# Exploring a nanobody's interface with a SnoaL-like protein

The starting design is a nanobody modelled across a helical patch and a proline-rich loop of a SnoaL-like domain-containing protein from leotiomyceta.

Target: MDTESVMKQLQAMEAKIEKLTAEADVRKLQHIYGYYLDKCLYKEVVDLFSDSPDAYVQFLNGRFRGKDSIRRLFIDRWSNYFVGGRNGPIHGWLLDHFIGQDVVDFQPGTNTAKYRGRTLMSAGTHKTLNPEYPGGQRQWWEGGVYENEYIKEDGVWKIFRLRYHPFWHGSVEKGWQDADKFVPLFKETYPANPQGPDELWDGGDLWPDTRVVPFHYVHPVTGRQVADEDLQAPKWREPASSAPPARVIDDWTA

Starting design: EVQLVESGGGVVQPGGSLRLSCAASGFIIGLDVMYWYRQAAGIERELIARIDFDGDTNYVDSVKGRFTISRDNSENTMYLQMNSLRAEDTGLYYCAKVDNKEFDFDDVIWGQGTLVTVSS

Co-folded model of the target and the binder:
């Protein structure tokens, strides 16, 4: 056993340790984000983000680029909407994100990591919350997907790009089956909309169109990407005359 | 019903001062983020000042150091103190807020505006 062979093995072990540690740290960071988010600790949420001007939050069809714009989303809009500008919880207001089923990928020798995860979220008000409080009385569920990026700066992992795709959204009373429109999209950018995103992007249709959020990773067995045409559900069409009867879709509109 | 009513506009010479008021009803101004915009003839509205529920303020560079946004929560009123006025400050001044009842982020509530004319 020569010195060059031992050094090669040590370097390979260091790379494996770097990978495992980075992936654990990134998973922990994303779960910590969820715990701050659920208690409306929006100052703590914003502080998880990199100060890079290239950092952003993507929500619906909008991107909030840079720390000032990220504050605009979490604090000017969401703190105002959910907790009346408070940093922290109020009586009778529920946000409850279960975040997990994560796939984390880090390449040793780089300073960024990629993440796919999902959330199931319950939100709403207790009947004892003052009905004049912003947001009113309601109960809803939401399912969503993250495709995030993280950056390590001076030994500390930070959120670099948080791409949240709320896939389905419904009231508890009507659920996803009976939802008419999922969530309104942004129409105008900042500063025409003082709480709007810096840029719009085409997110495609959400529920019920069942769009597949693209994966940051290739198929783990074949090494191939999912074909672009398979990321979109086909539009409903009339069956051929000899086809089996289509399942009834009574609420389809022309 | 949410309403915003601006007042305090007028004609002033360059270097002069004005104080604009935005009286709010139908919501608590101190629990919201409030904005001042201005619009010169033939130009889109320009966001010029912001104040949040903590009292933190932001200004566009062209007015920084000359304009001061403030509020009086007991009167449910926001103010814009305008000093060292210039001809380019001439325009219609609006207060605004985003409607926070739904997830419709584009639903901006505007006042009717108050005219400021800076003439030599």
């Amino acid at each position: 056993m020569d010195t060059e062979s031992v050094m090669k093995q040590l370097q390979a072990m260091e790379a494996k340790i770097e990978k495992l540690t980075a992936e654990a740290d990134v998973r922990k960071l994303q779960h910590i984000y969820g715990y701050y988010l659920d208690k409306c600790l929006y100052k703590e949420v914003v502080d998880l983000f990199s100060d890079s001007p290239d950092a952003y939050v993507q929500f619906l069809n909008g991107r909030f680029r840079g720390k000032d714009s990220i504050r605009r989303l979490f604090i000017d809009r969401w703190s105002n909407y959910f907790v009346g500008g408070r940093n922290g919880p109020i009586h009778g207001w529920l946000l409850d994100h279960f975040i997990g089923q994560d796939v984390v990928d880090f390449q040793p020798g780089t300073n960024t990591a990629k993440y796919r995860g999902r959330t199931l979220m319950s939100a709403g008000t207790h009947k004892t919350l003052n009905p004049e409080y912003p947001g009113g009385q309601r109960q809803w569920w939401e399912g969503g997907v993250y495709e995030n990026e993280y950056i390590k700066e001076d030994g500390v992992w930070k959120i670099f790009r948080l791409r949240y795709h709320p896939f389905w959204h419904g009231s508890v009373e009507k659920g996803w089956q009976d939802a008419d429109k999922f969530v309104p999209l942004f129409k105008e950018t900042y500063p025409a909309n003082p709480q709007g995103p810096d840029e719009l992007w085409d997110g495609g249709d959400l529920w019920p169109d069942t769009r597949v959020v693209p994966f940051h990773y290739v198929h783990p067995v074949t090494g191939r990407q999912v074909a672009d045409e398979d990321l979109q559900a086909p539009k409903w069409r009339e069956p051929a005359s000899s086809a089996p009867p289509a399942r009834v879709i009574d609420d389809w509109t022309a | 019903e949410v309403q915003l009513v601006e007042s305090g506009g007028g004609v002033v010479q360059p270097g002069g001062s004005l104080r604009l008021s935005c009286a709010a009803s139908g919501f608590i101004i101190g629990l919201d983020v409030m904005y001042w915009y201005r619009q010169a003839a033939g130009i889109e509205r320009e966001l010029i000042a912001r104040i949040d529920f903590d009292g933190d303020t932001n200004y566009v560079d062209s007015v920084k150091g000359r304009f001061t946004i403030s509020r009086d929560n007991s009167e449910n009123t926001m103010y814009l103190q305008m000093n060292s006025l210039r001809a380019e400050d001439t325009g219609l001044y609006y207060c605004a807020k985003v409607d926070n009842k739904e997830f419709d982020f584009d639903d901006v509530i505007w006042g009717q505006g108050t005219l400021v004319t800076v003439s030599s």

Residues are numbered sequentially along each chain, not by an antibody scheme. At the helical patch, binder Arg50 and Asp54 form salt bridges with target Asp76 and Lys43, respectively, while the binder's CDR3 loop reaches target Arg77 and nearby aromatic rings. Binder Tyr35, Tyr37, Leu47 and Val98 cradle the target loop from Tyr190 to Gln195.

All structures and changes in binding here are computed, and none has been measured. Each step is compared with the reference, the best design up to that point.

## 1. Positions 35, 53 and 105

Serine in place of Tyr35, leucine in place of Phe53 and tyrosine in place of Phe105 give a large predicted loss. In the reference, these three rings touch target Pro194, Ile75 and Trp78, respectively, and binder Tyr35 hydrogen-bonds to target Gln195. Removing two rings may cost packing, but the variant cannot be placed reliably.

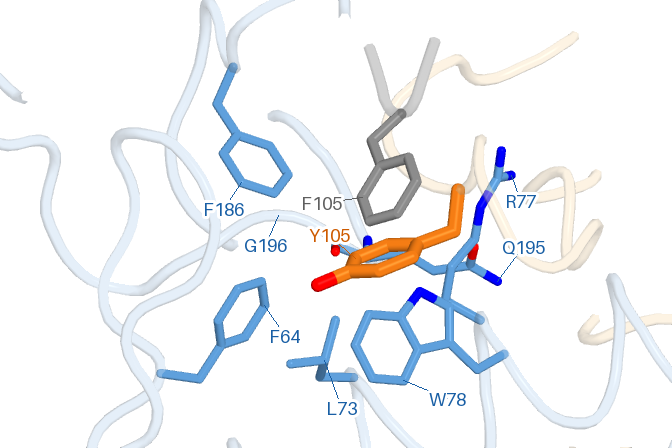
Tyrosine (orange) in place of Phe105 (gray), overlaid on the earlier pose, with target Arg77, Trp78 and Phe186 (blue). The close-ups each come from a single predicted structure, whose polar contacts are dashed; the text goes by what most predictions agree on, which may be fewer bonds.

## 2. Positions 31, 50 and 53

With isoleucine in place of Leu31, glycine in place of Arg50 and arginine in place of Phe53, the design ranks worse. Glycine gives up the salt bridge to target Asp76, a plausible cost. Binder Arg53 rests against target Gly84, whereas phenylalanine covers Ile75, Asn80 and Gly85. Position 31 makes little contact either way.

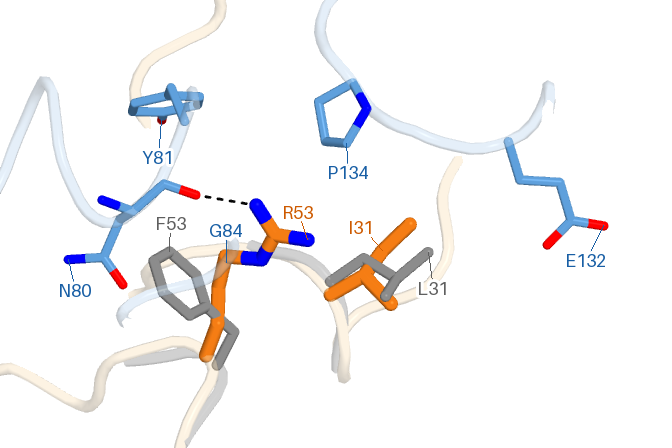
Arginine in place of Phe53 and isoleucine in place of Leu31, with target Asn80 and Gly84.

## 3. Positions 35 and 98

Histidine in place of Tyr35 and threonine in place of Val98 are computed to be strongly unfavorable. Both original residues meet target Pro194 and Gln195. Proline's nonpolar ring probably suits them better than their more polar replacements, though there is no dependable new pose to check.

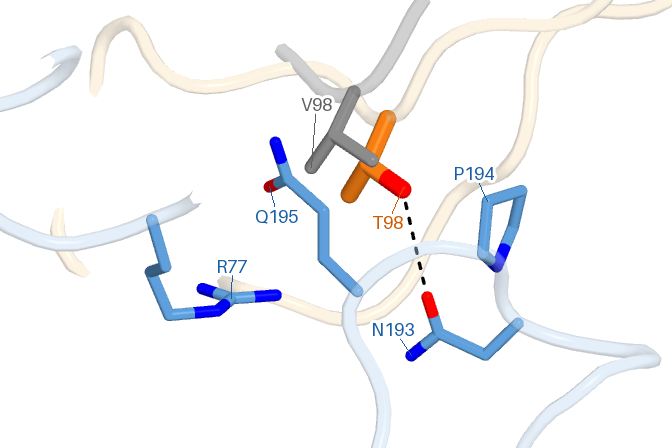
Threonine in place of Val98, with target Pro194 and Gln195.

## 4. Positions 101, 102 and 104

Glutamate in place of Lys101, leucine in place of Glu102 and asparagine in place of Asp104 bring a predicted loss. Leucine gains contact with target Tyr81, Arg138 and Trp140, but this position's backbone hydrogen bond to target Arg77 disappears, and binder Phe103 leaves target Tyr81. The added packing apparently fails to compensate. The other two positions stay peripheral.

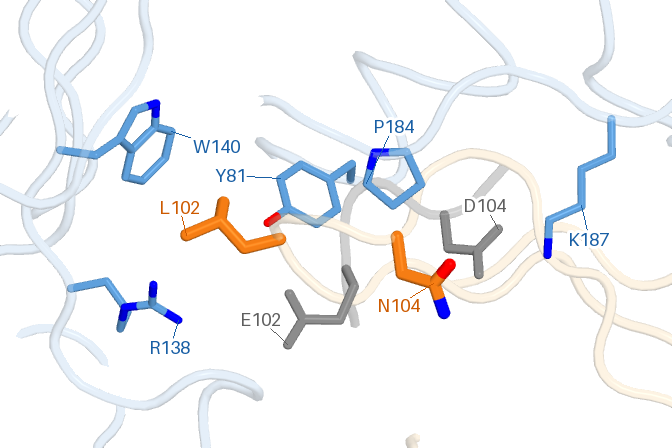
Leucine in place of Glu102 and asparagine in place of Asp104, with target Tyr81, Arg138 and Trp140.

## 5. Positions 50 and 105

With glutamate in place of Arg50 and leucine in place of Phe105, the modelled interface deteriorates sharply. The new pose is uncertain, but glutamate would face target Asp76 with a like charge, as binder Asp52 already does. Leucine would also remove an aromatic partner of target Arg77, Trp78 and Phe186.

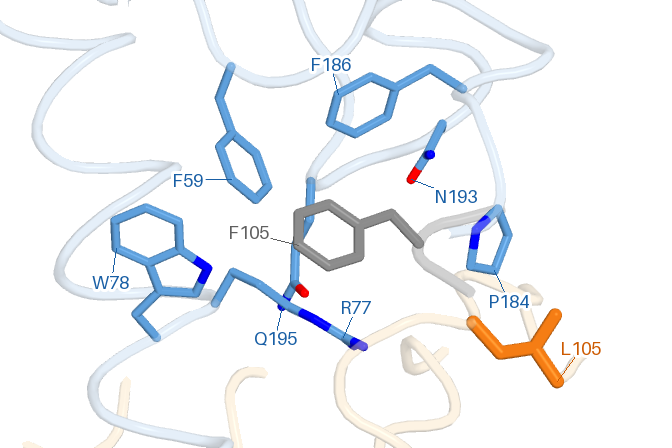
Leucine in place of Phe105, overlaid on the earlier pose, with target Arg77, Trp78 and Phe186.

## 6. Positions 101, 106 and 108

A variant with tyrosine in place of Lys101 and phenylalanine in place of both Asp106 and Val108 ranks far worse. In the reference, binder Asp106 hydrogen-bonds to target Asn193 and the backbone of Lys187 and Glu188, while binder Val108 touches target Pro194. Three new rings may crowd the site, but without a trustworthy pose the cause remains open.

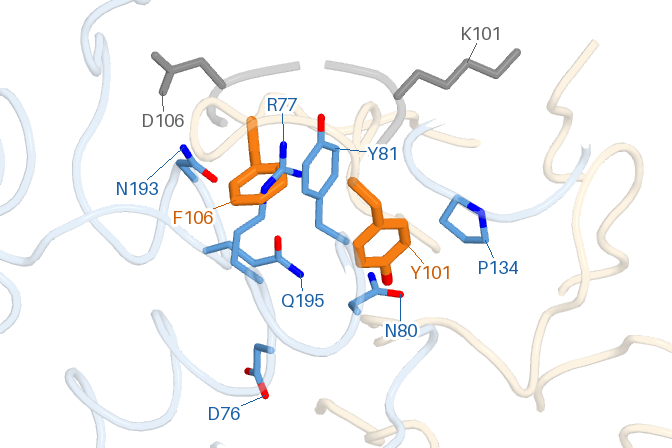
Phenylalanine in place of Asp106 and tyrosine in place of Lys101, overlaid on the earlier pose, with target Arg77, Tyr81 and Asn193.

## 7. Positions 103 and 106

Glycine in place of Phe103 and phenylalanine in place of Asp106 give a predicted gain, and this variant replaces the starting design as the reference. Binder Phe106 takes over from Phe105 against target Arg77, and its backbone hydrogen-bonds to target Asn193. Aromatic rings pair well with arginine's flat, charged tip, and removing aspartate may ease repulsion from target Glu188. These effects may outweigh the loss of binder Phe103's contacts with target Tyr81, Phe82 and Trp140.

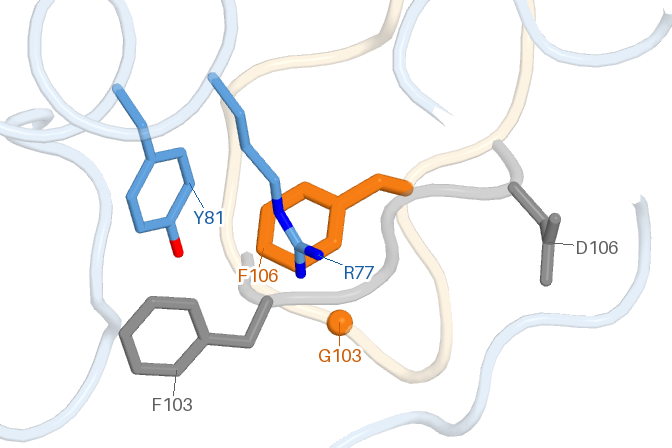
Phenylalanine in place of Asp106 and glycine in place of Phe103, with target Arg77 and Tyr81.

## 8. Positions 100, 102 and 106

Threonine in place of both Asn100 and Glu102, with aspartate in place of Phe106, is computed to be unfavorable. Binder residue 100 shifts from target Tyr81 to Pro134, and binder Thr102 gains a backbone hydrogen bond to target Arg77. Aspartate bonds to target Lys187 and Asn193, but loses the ring's contact with Arg77 and returns a negative charge near Glu188, perhaps the greater cost.

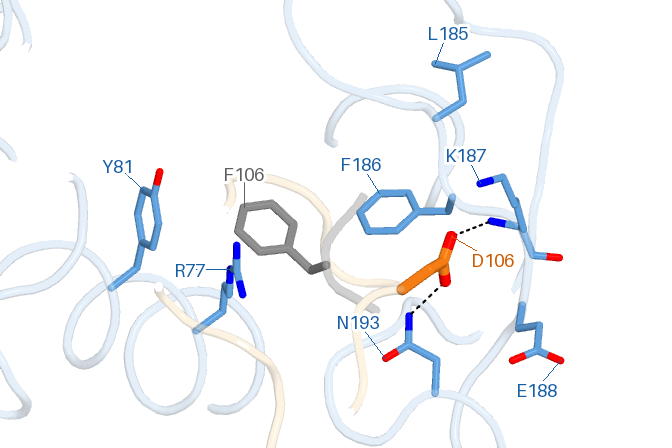
Aspartate in place of Phe106, with target Arg77, Lys187, Glu188 and Asn193.

## 9. Positions 105 and 106

With proline in place of Phe105 and aspartate in place of Phe106, the design ranks worse. Proline only grazes target Pro184, where phenylalanine makes firmer contact. Aspartate forms a salt bridge with target Arg77 and hydrogen bonds with Leu185 and Asn193. These look attractive, yet seemingly do not repay the loss of two aromatic rings.

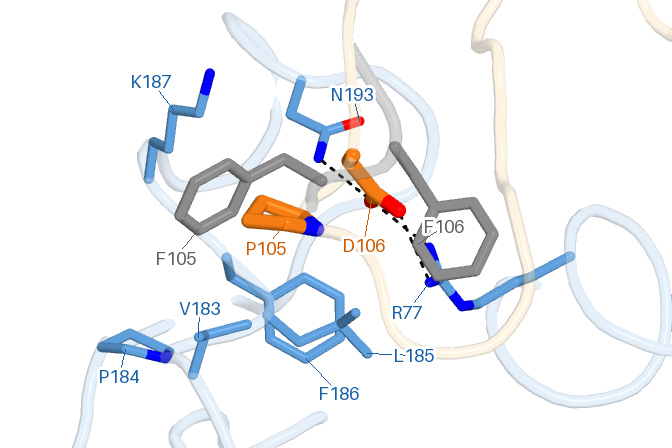
Aspartate in place of Phe106 and proline in place of Phe105, with target Arg77, Pro184 and Leu185.

## 10. Positions 33, 100 and 104

Tyrosine in place of Val33, valine in place of Asn100 and tyrosine in place of Asp104 produce a large predicted loss. In the reference, binder Val33 lies against target Asp76 and binder Asn100 against target Tyr81, while position 104 hardly engages. Tyrosine may be too bulky at position 33, but the pose is too uncertain to tell.

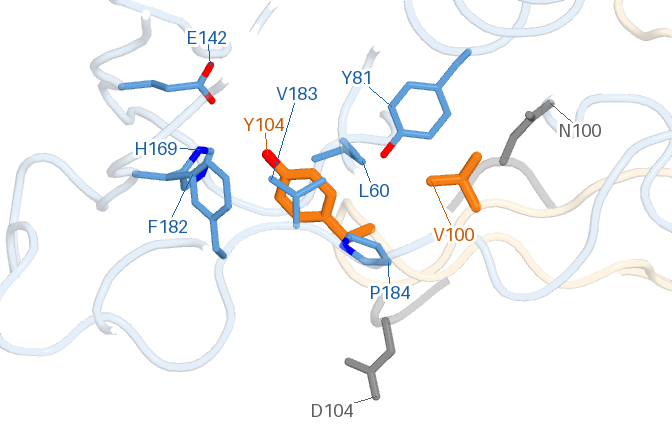
Tyrosine in place of Asp104 and valine in place of Asn100, overlaid on the earlier pose, with target Tyr81 and Pro184.

## 11. Positions 32, 100 and 102

With asparagine in place of Asp32, threonine in place of Asn100 and serine in place of Glu102, the modelled interface deteriorates greatly. The mutations could disturb binder Asp32's hydrogen bond to target Asn80 and binder Asn100's contact with target Tyr81. No reliable pose emerges, and the old contacts do not explain so large a drop.

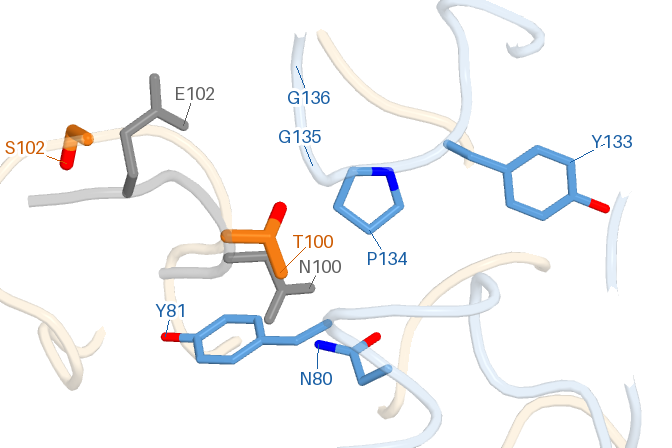
Threonine in place of Asn100 and serine in place of Glu102, with target Asn80, Tyr81 and Pro134.

## 12. Positions 98 and 106

Histidine in place of Val98 and tryptophan in place of Phe106 are computed to be highly unfavorable. Valine sits against target Pro194 and Gln195, and phenylalanine against target Arg77. Both replacements are larger and may not fit, although the variant's placement is unresolved.

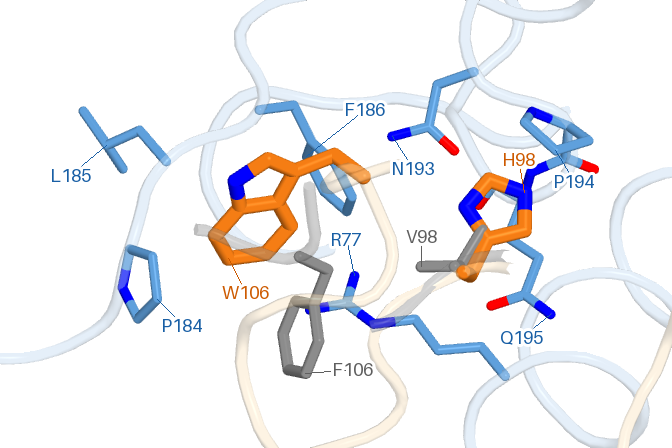
Tryptophan in place of Phe106 and histidine in place of Val98, overlaid on the earlier pose, with target Arg77 and Pro194.

## 13. Positions 31, 100 and 103

With arginine in place of Leu31, threonine in place of Asn100 and tryptophan in place of Gly103, the design ranks better and becomes the reference. Where glycine offers almost no contact, tryptophan nestles among target Phe59, Tyr81, Phe82 and His169, with backbone hydrogen bonds to Arg77 and Tyr81. Binder Arg31 and Thr100 only brush the target. Filling this aromatic patch is therefore the likeliest explanation, though the mutations are not tested separately.

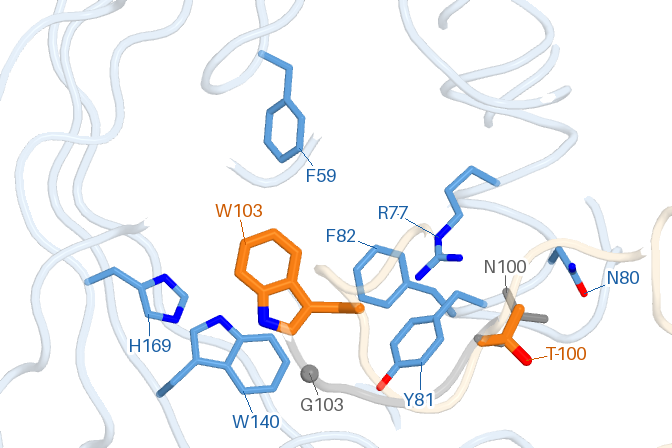
Tryptophan in place of Gly103 and threonine in place of Asn100, with target Phe59, Tyr81, Phe82 and His169.

## 14. Positions 50, 53 and 100

Histidine in place of Arg50, tyrosine in place of Phe53 and glutamate in place of Thr100 lead to a large predicted loss. Tyrosine hydrogen-bonds to the backbone of target Gly84 and Gly85, and glutamate contacts target Tyr81. However, the salt bridge to target Asp76 vanishes, as does binder Asp32's bond to target Asn80, and these probably matter more.

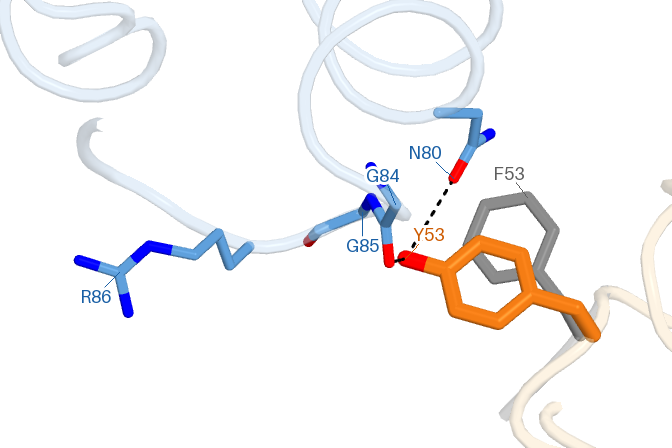
Tyrosine in place of Phe53, with target Asn80, Gly84 and Gly85.

## What this target wants from a binder

The best design comes from step 13, carrying Arg31, Thr100, Trp103 and Phe106. It ranks better than the start, and its interface is predicted with moderate confidence.

Final design: EVQLVESGGGVVQPGGSLRLSCAASGFIIGRDVMYWYRQAAGIERELIARIDFDGDTNYVDSVKGRFTISRDNSENTMYLQMNSLRAEDTGLYYCAKVDTKEWDFFDVIWGQGTLVTVSS

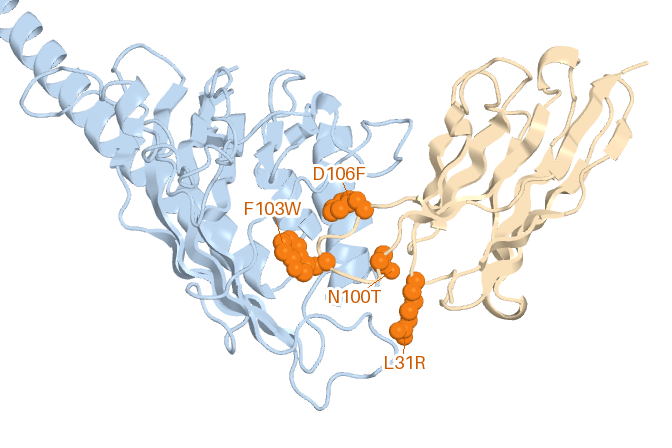
The final complex, with the target pale blue, the binder pale orange and side chains that differ from the start as orange spheres.

The predictions favor aromatic side chains in the binder's CDR3: tryptophan at 103 for the patch around target Tyr81 and Phe82, and phenylalanine at 106 against target Arg77, Leu185 and Phe186. Backbone hydrogen bonds from CDR3 to target Arg77 and Asn193 accompany this packing.

They also favor keeping a positive arginine at binder position 50 opposite target Asp76, and the binder's aromatic Tyr35 and compact, nonpolar Val98 against target Pro194. Binder Asp32 and Phe53 remain as polar and aromatic partners for target Asn80, and every variant replacing binder Phe105 ranks worse.

The computed losses argue against removing the Asp76 salt bridge, restoring aspartate at binder position 106, or enlarging the binder's valines at 33, 98 and 108. Because every step combines mutations, each of these preferences is an inference.